Client: A glutamate on one of the target's helices sits right against my nanobody's CDR2. The target is a radical SAM core domain-containing protein, possibly just one domain of it.

Target sequence: MSSIIYGPVPSWRLGRSLGVDLLTGDGKTCSFDCIYCQLGRTARRLAVRAEFVPLSALARELEGARNVPADYVTFSGMGEPTLASNLGDALRLAREVLGLPTAVLTNSSLMAREDVRRELAYADVVVAKLDAPDEQLFRRINQALPSFSLTEIVESIELFRTAYTGKLALQIMFVEANRDAARSMAAIAGKLSPDEVQINTPLRPCPVRPLTTDEIAAIREEFRMLPNVVTVYDAVRPEVVAIDVLETRRRRPET

Starting nanobody: QVQLVESGGGLVQAGGSLRLSCVVSGSISSNNIMGWYRQAPGKQRELVAAITSSGLTNYVDSVKGRFTISKDNAKKTVYLQMNSLKPEDTADYFCNLKSLGYPRYEVWGQGTQVTVSS

Consultant: That is target Glu155, hydrogen-bonded by binder Thr52 and Ser54. Nearby, binder Ile33 rests against target Glu158 and Leu159. Numbering is sequential along each chain, not an antibody scheme, and every residue we name from 112 upward is the target's. All structures and binding outcomes here are computed predictions, not measurements.

Client: What does R104F do in CDR3?

Consultant: It is predicted to improve binding greatly, and becomes the baseline. Arg104 forms a salt bridge with target Glu158 and a hydrogen bond to the Lys191 backbone. Phenylalanine instead lies against Ala187, Ile188 and Lys191, a patch that apparently suits a nonpolar ring. The pose also shifts: binder Leu47 reaches Thr162 and Ser53 bonds to Glu155, while Asn58 releases Arg117.

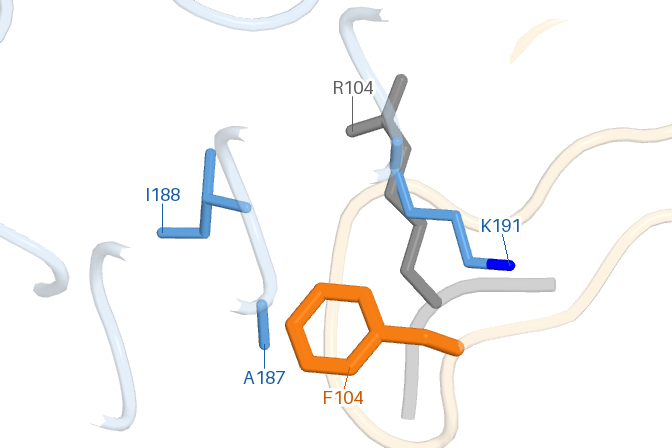
R104F beside target Ala187, Ile188 and Lys191, with the old binder laid onto the new pose (old side chain gray, new orange, target blue). Dashes in these pictures mark polar contacts in a single prediction; a bond that most other predictions lack is treated as absent in the text.

Client: And K98R, in the same loop?

Consultant: Predicted binding is sharply reduced. Lys98 pairs with target Glu158 and bonds to the Lys191 backbone. Arginine keeps the charge, yet this candidate has no reliable placement on the target.

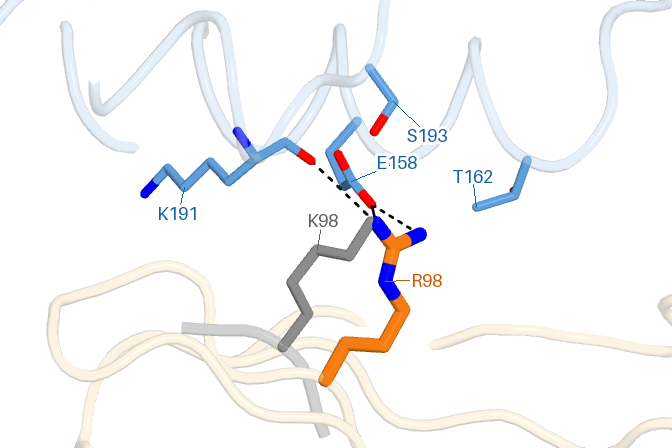
K98R with target Glu158, Thr162, Lys191 and Ser193.

Client: What about N32Y in CDR1?

Consultant: Predicted binding is essentially unchanged, so Asn32 stays. Either side chain only grazes target Glu155.

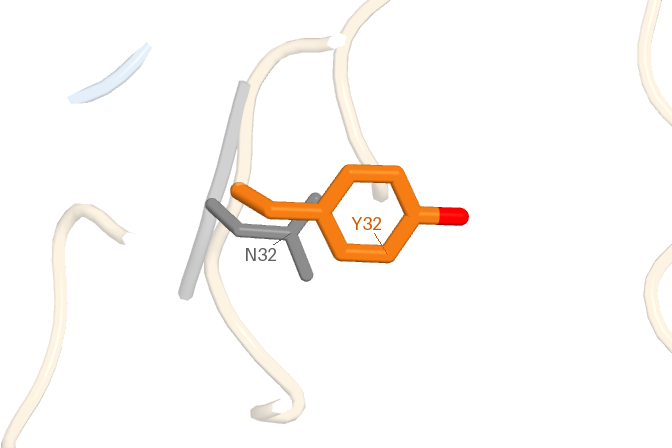
N32Y, with no target residue near enough to draw.

Client: How does S53N fare in CDR2?

Consultant: It is predicted to impair binding severely. Serine's hydrogen bond to target Glu155 is lost, perhaps because the longer amide cannot take the hydroxyl's position.

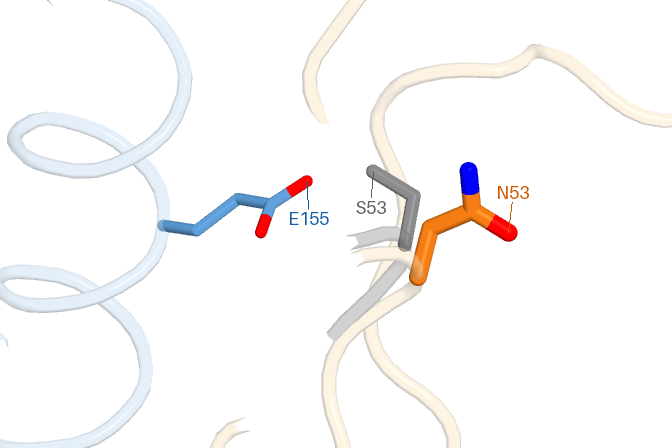
S53N beside target Glu155.

Client: Suppose N31S/N58L, in CDR1 and CDR2.

Consultant: Predicted binding is improved, and both changes join the baseline. Position 31 trades contact with target Thr151 for a hydrogen bond to Glu155. Leu58 keeps Leu159 and adds Ala163, a plausible nonpolar match. Neither change can be credited alone.

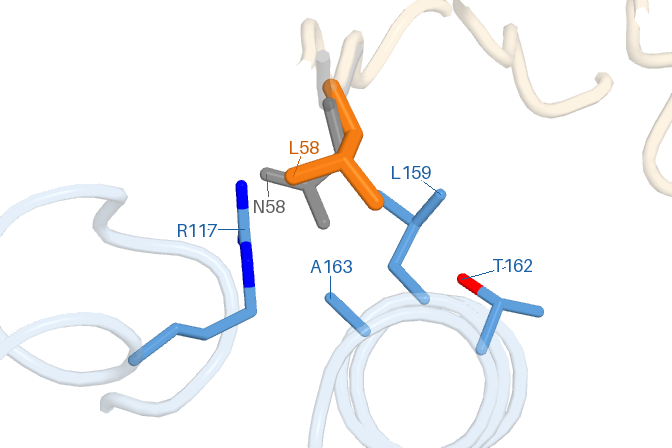
N58L with target Arg117, Leu159, Thr162 and Ala163.

Client: What comes of S54Y/F104K?

Consultant: Predicted binding is greatly reduced. Tyr54 touches target Glu152 and keeps its backbone bond to Glu155, but loses the side-chain bond. Lys104 bonds to the Gly190 backbone while abandoning Ala187 and Ile188. Either loss could be responsible.

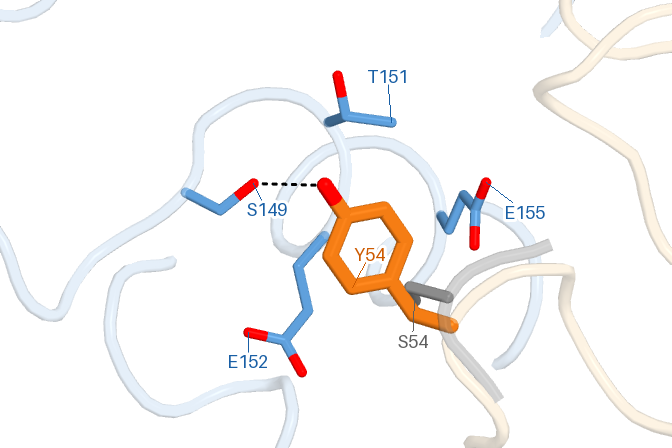
S54Y with target Ser149, Thr151, Glu152 and Glu155.

Client: And A50L in CDR2?

Consultant: This change is predicted to improve binding and is kept. Alanine scarcely reaches target Leu159, whereas leucine settles against both Leu159 and Thr162, probably filling spare room. Binder Leu58 loses its own contact with Leu159.

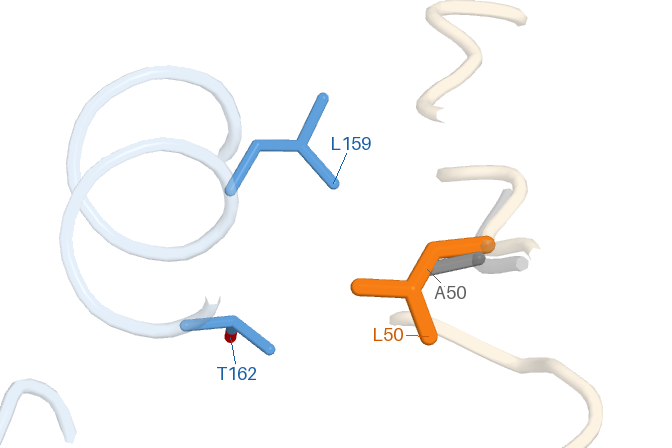
A50L beside target Leu159 and Thr162.

Client: What about L56Y/L100H, in CDR2 and CDR3?

Consultant: Together they are predicted to impair binding heavily. Tyr56 keeps target Ala112 and Glu152 but loses Ser156 and Leu159, while His100 exchanges Glu155 for Val154. Binder Thr52 and the Ser54 backbone also stop bonding to Glu155. The rings may fit poorly, though their effects cannot be separated.

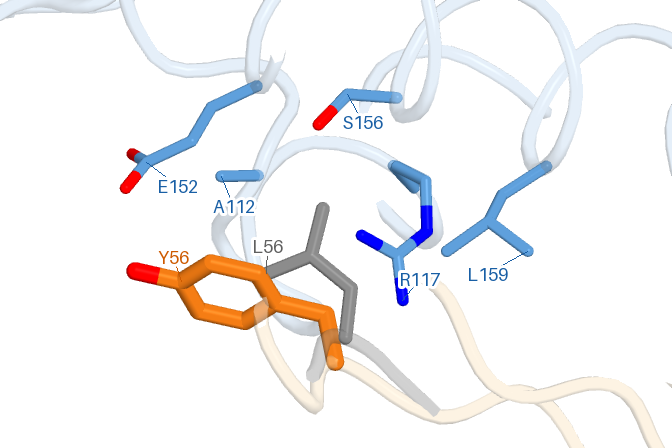
L56Y with target Ala112, Arg117, Glu152, Ser156 and Leu159.

Client: How does I33V do in CDR1?

Consultant: Predicted binding is improved, and Val33 enters the baseline. It still touches target Glu158 but gives up Leu159, which binder Leu58 regains. Trimming the side chain may ease crowding around Leu159.

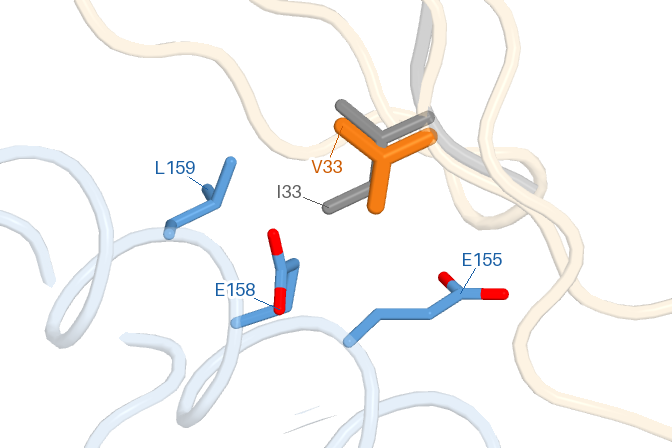
I33V with target Glu155, Glu158 and Leu159.

Client: And T52H?

Consultant: Predicted binding is drastically reduced. Thr52 both bonds to target Glu155 and nestles against Leu159. Histidine may be too bulky there, but its candidate yields no dependable pose to inspect.

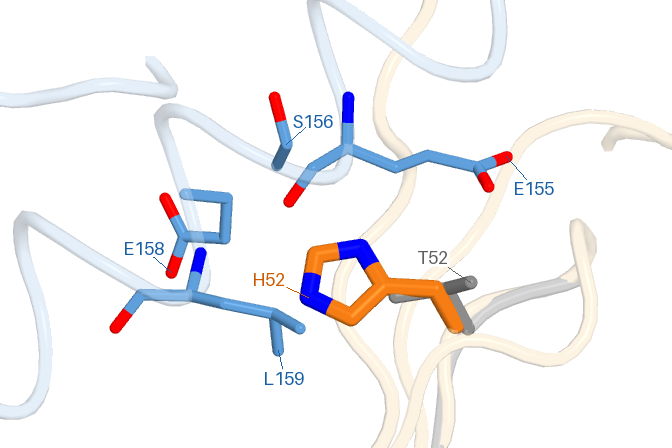
T52H laid onto the earlier pose, with target Glu155, Ser156, Glu158 and Leu159.

Client: What does K98R do on the current baseline?

Consultant: It is again predicted to impair binding, though less severely. Arginine keeps the salt bridge to target Glu158 but bonds to Thr162 instead of the Lys191 backbone, and binder Phe104 loses Ile188. Lysine's shape seems to matter beyond its charge.

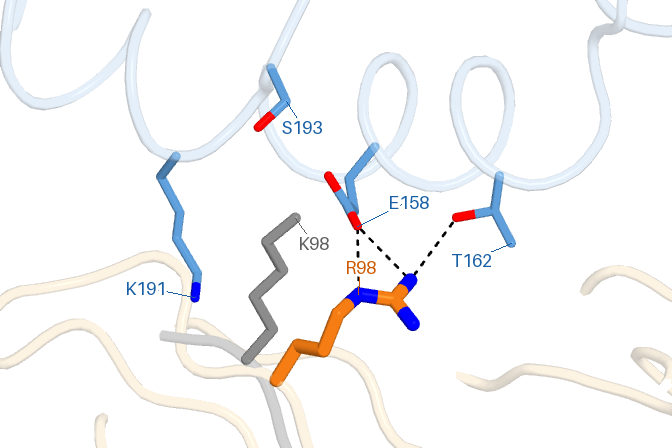
K98R amid target Glu158, Thr162, Lys191 and Ser193.

Client: Consider T52R/S99Y.

Consultant: Predicted binding is much reduced. The nanobody sits differently, with Arg52 leaving target Glu155 to pair with Asp195, near the like-charged Arg161. In CDR3, Ser99 only brushes Lys191, and Tyr99 finds no lasting partner. Losing Thr52 is a plausible cause, but this pair does not isolate it.

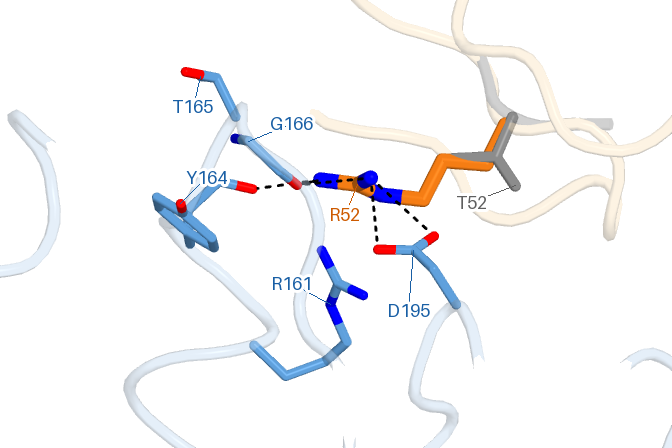
T52R with target Arg161, Tyr164, Thr165, Gly166 and Asp195, the old binder laid onto the new pose.

Client: What if F104R restores the original residue?

Consultant: That is predicted to impair binding strongly. Arginine bonds to the backbone of target Gly190 and still touches Lys191, but leaves Ala187 and Ile188. This reinforces the inference that the patch prefers nonpolar cover.

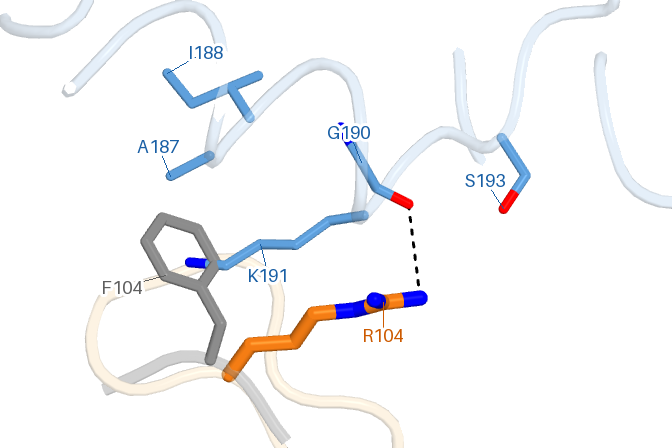
F104R with target Ala187, Ile188, Gly190, Lys191 and Ser193.

Client: And L56R?

Consultant: Predicted binding is about the same, so Leu56 remains. Arginine gains a salt bridge to target Glu152 but loses Ser156 and Leu159. At Glu155, backbone bonds from binder Asn32 and Ser53 replace those from Ser31 and Thr52. Gains and losses may cancel.

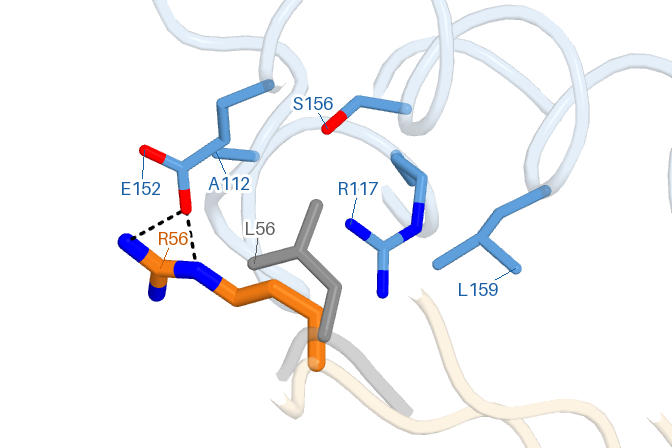
L56R with target Ala112, Arg117, Glu152, Ser156 and Leu159.

Client: What happens with L58W?

Consultant: Predicted binding is reduced. Tryptophan keeps target Ala163 but loses Leu159, suggesting that the large ring fits less well than leucine.

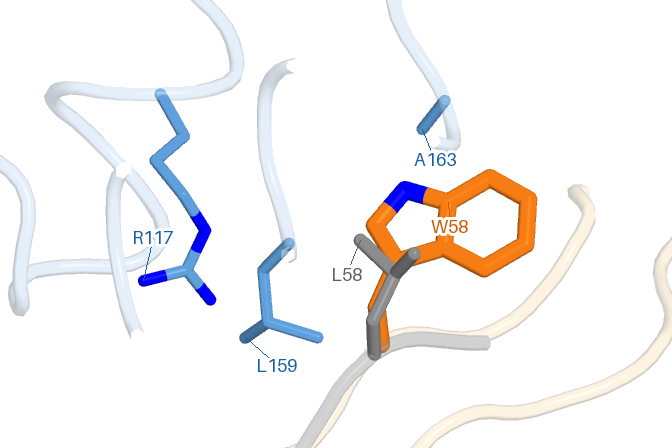
L58W beside target Arg117, Leu159 and Ala163.

Client: Which candidate is best overall?

Consultant: The one carrying N31S/I33V/A50L/N58L/R104F. Its predicted binding is greatly improved over the start, and its interface is modelled with confidence.

Final sequence: QVQLVESGGGLVQAGGSLRLSCVVSGSISSSNVMGWYRQAPGKQRELVALITSSGLTLYVDSVKGRFTISKDNAKKTVYLQMNSLKPEDTADYFCNLKSLGYPFYEVWGQGTQVTVSS

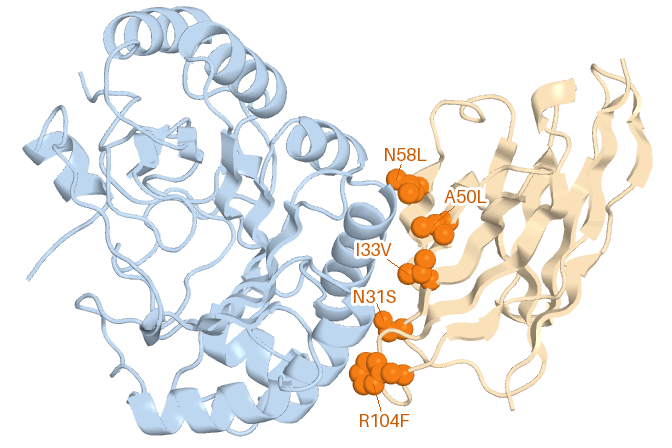
The final complex, target pale blue and binder pale orange, with side chains that differ from the start as orange spheres.

Client: So what does this target want from a binder?

Consultant: The predictions favor small hydroxyl side chains around target Glu155, supplied by binder Ser31, Thr52, Ser53 and Ser54, with the clearest evidence at 52 and 53. Around target Leu159, Thr162 and Ala163, they favor leucines at 50 and 58, with a compact valine at 33. Position 56 accepts leucine or arginine. In CDR3, they favor Lys98 linking target Glu158 to the Lys191 backbone, and Phe104 covering Ala187 and Ile188.

They argue against enlarging the CDR2 residues that bond to Glu155, and against tryptophan at 58, arginine at 98 or a positive charge at 104.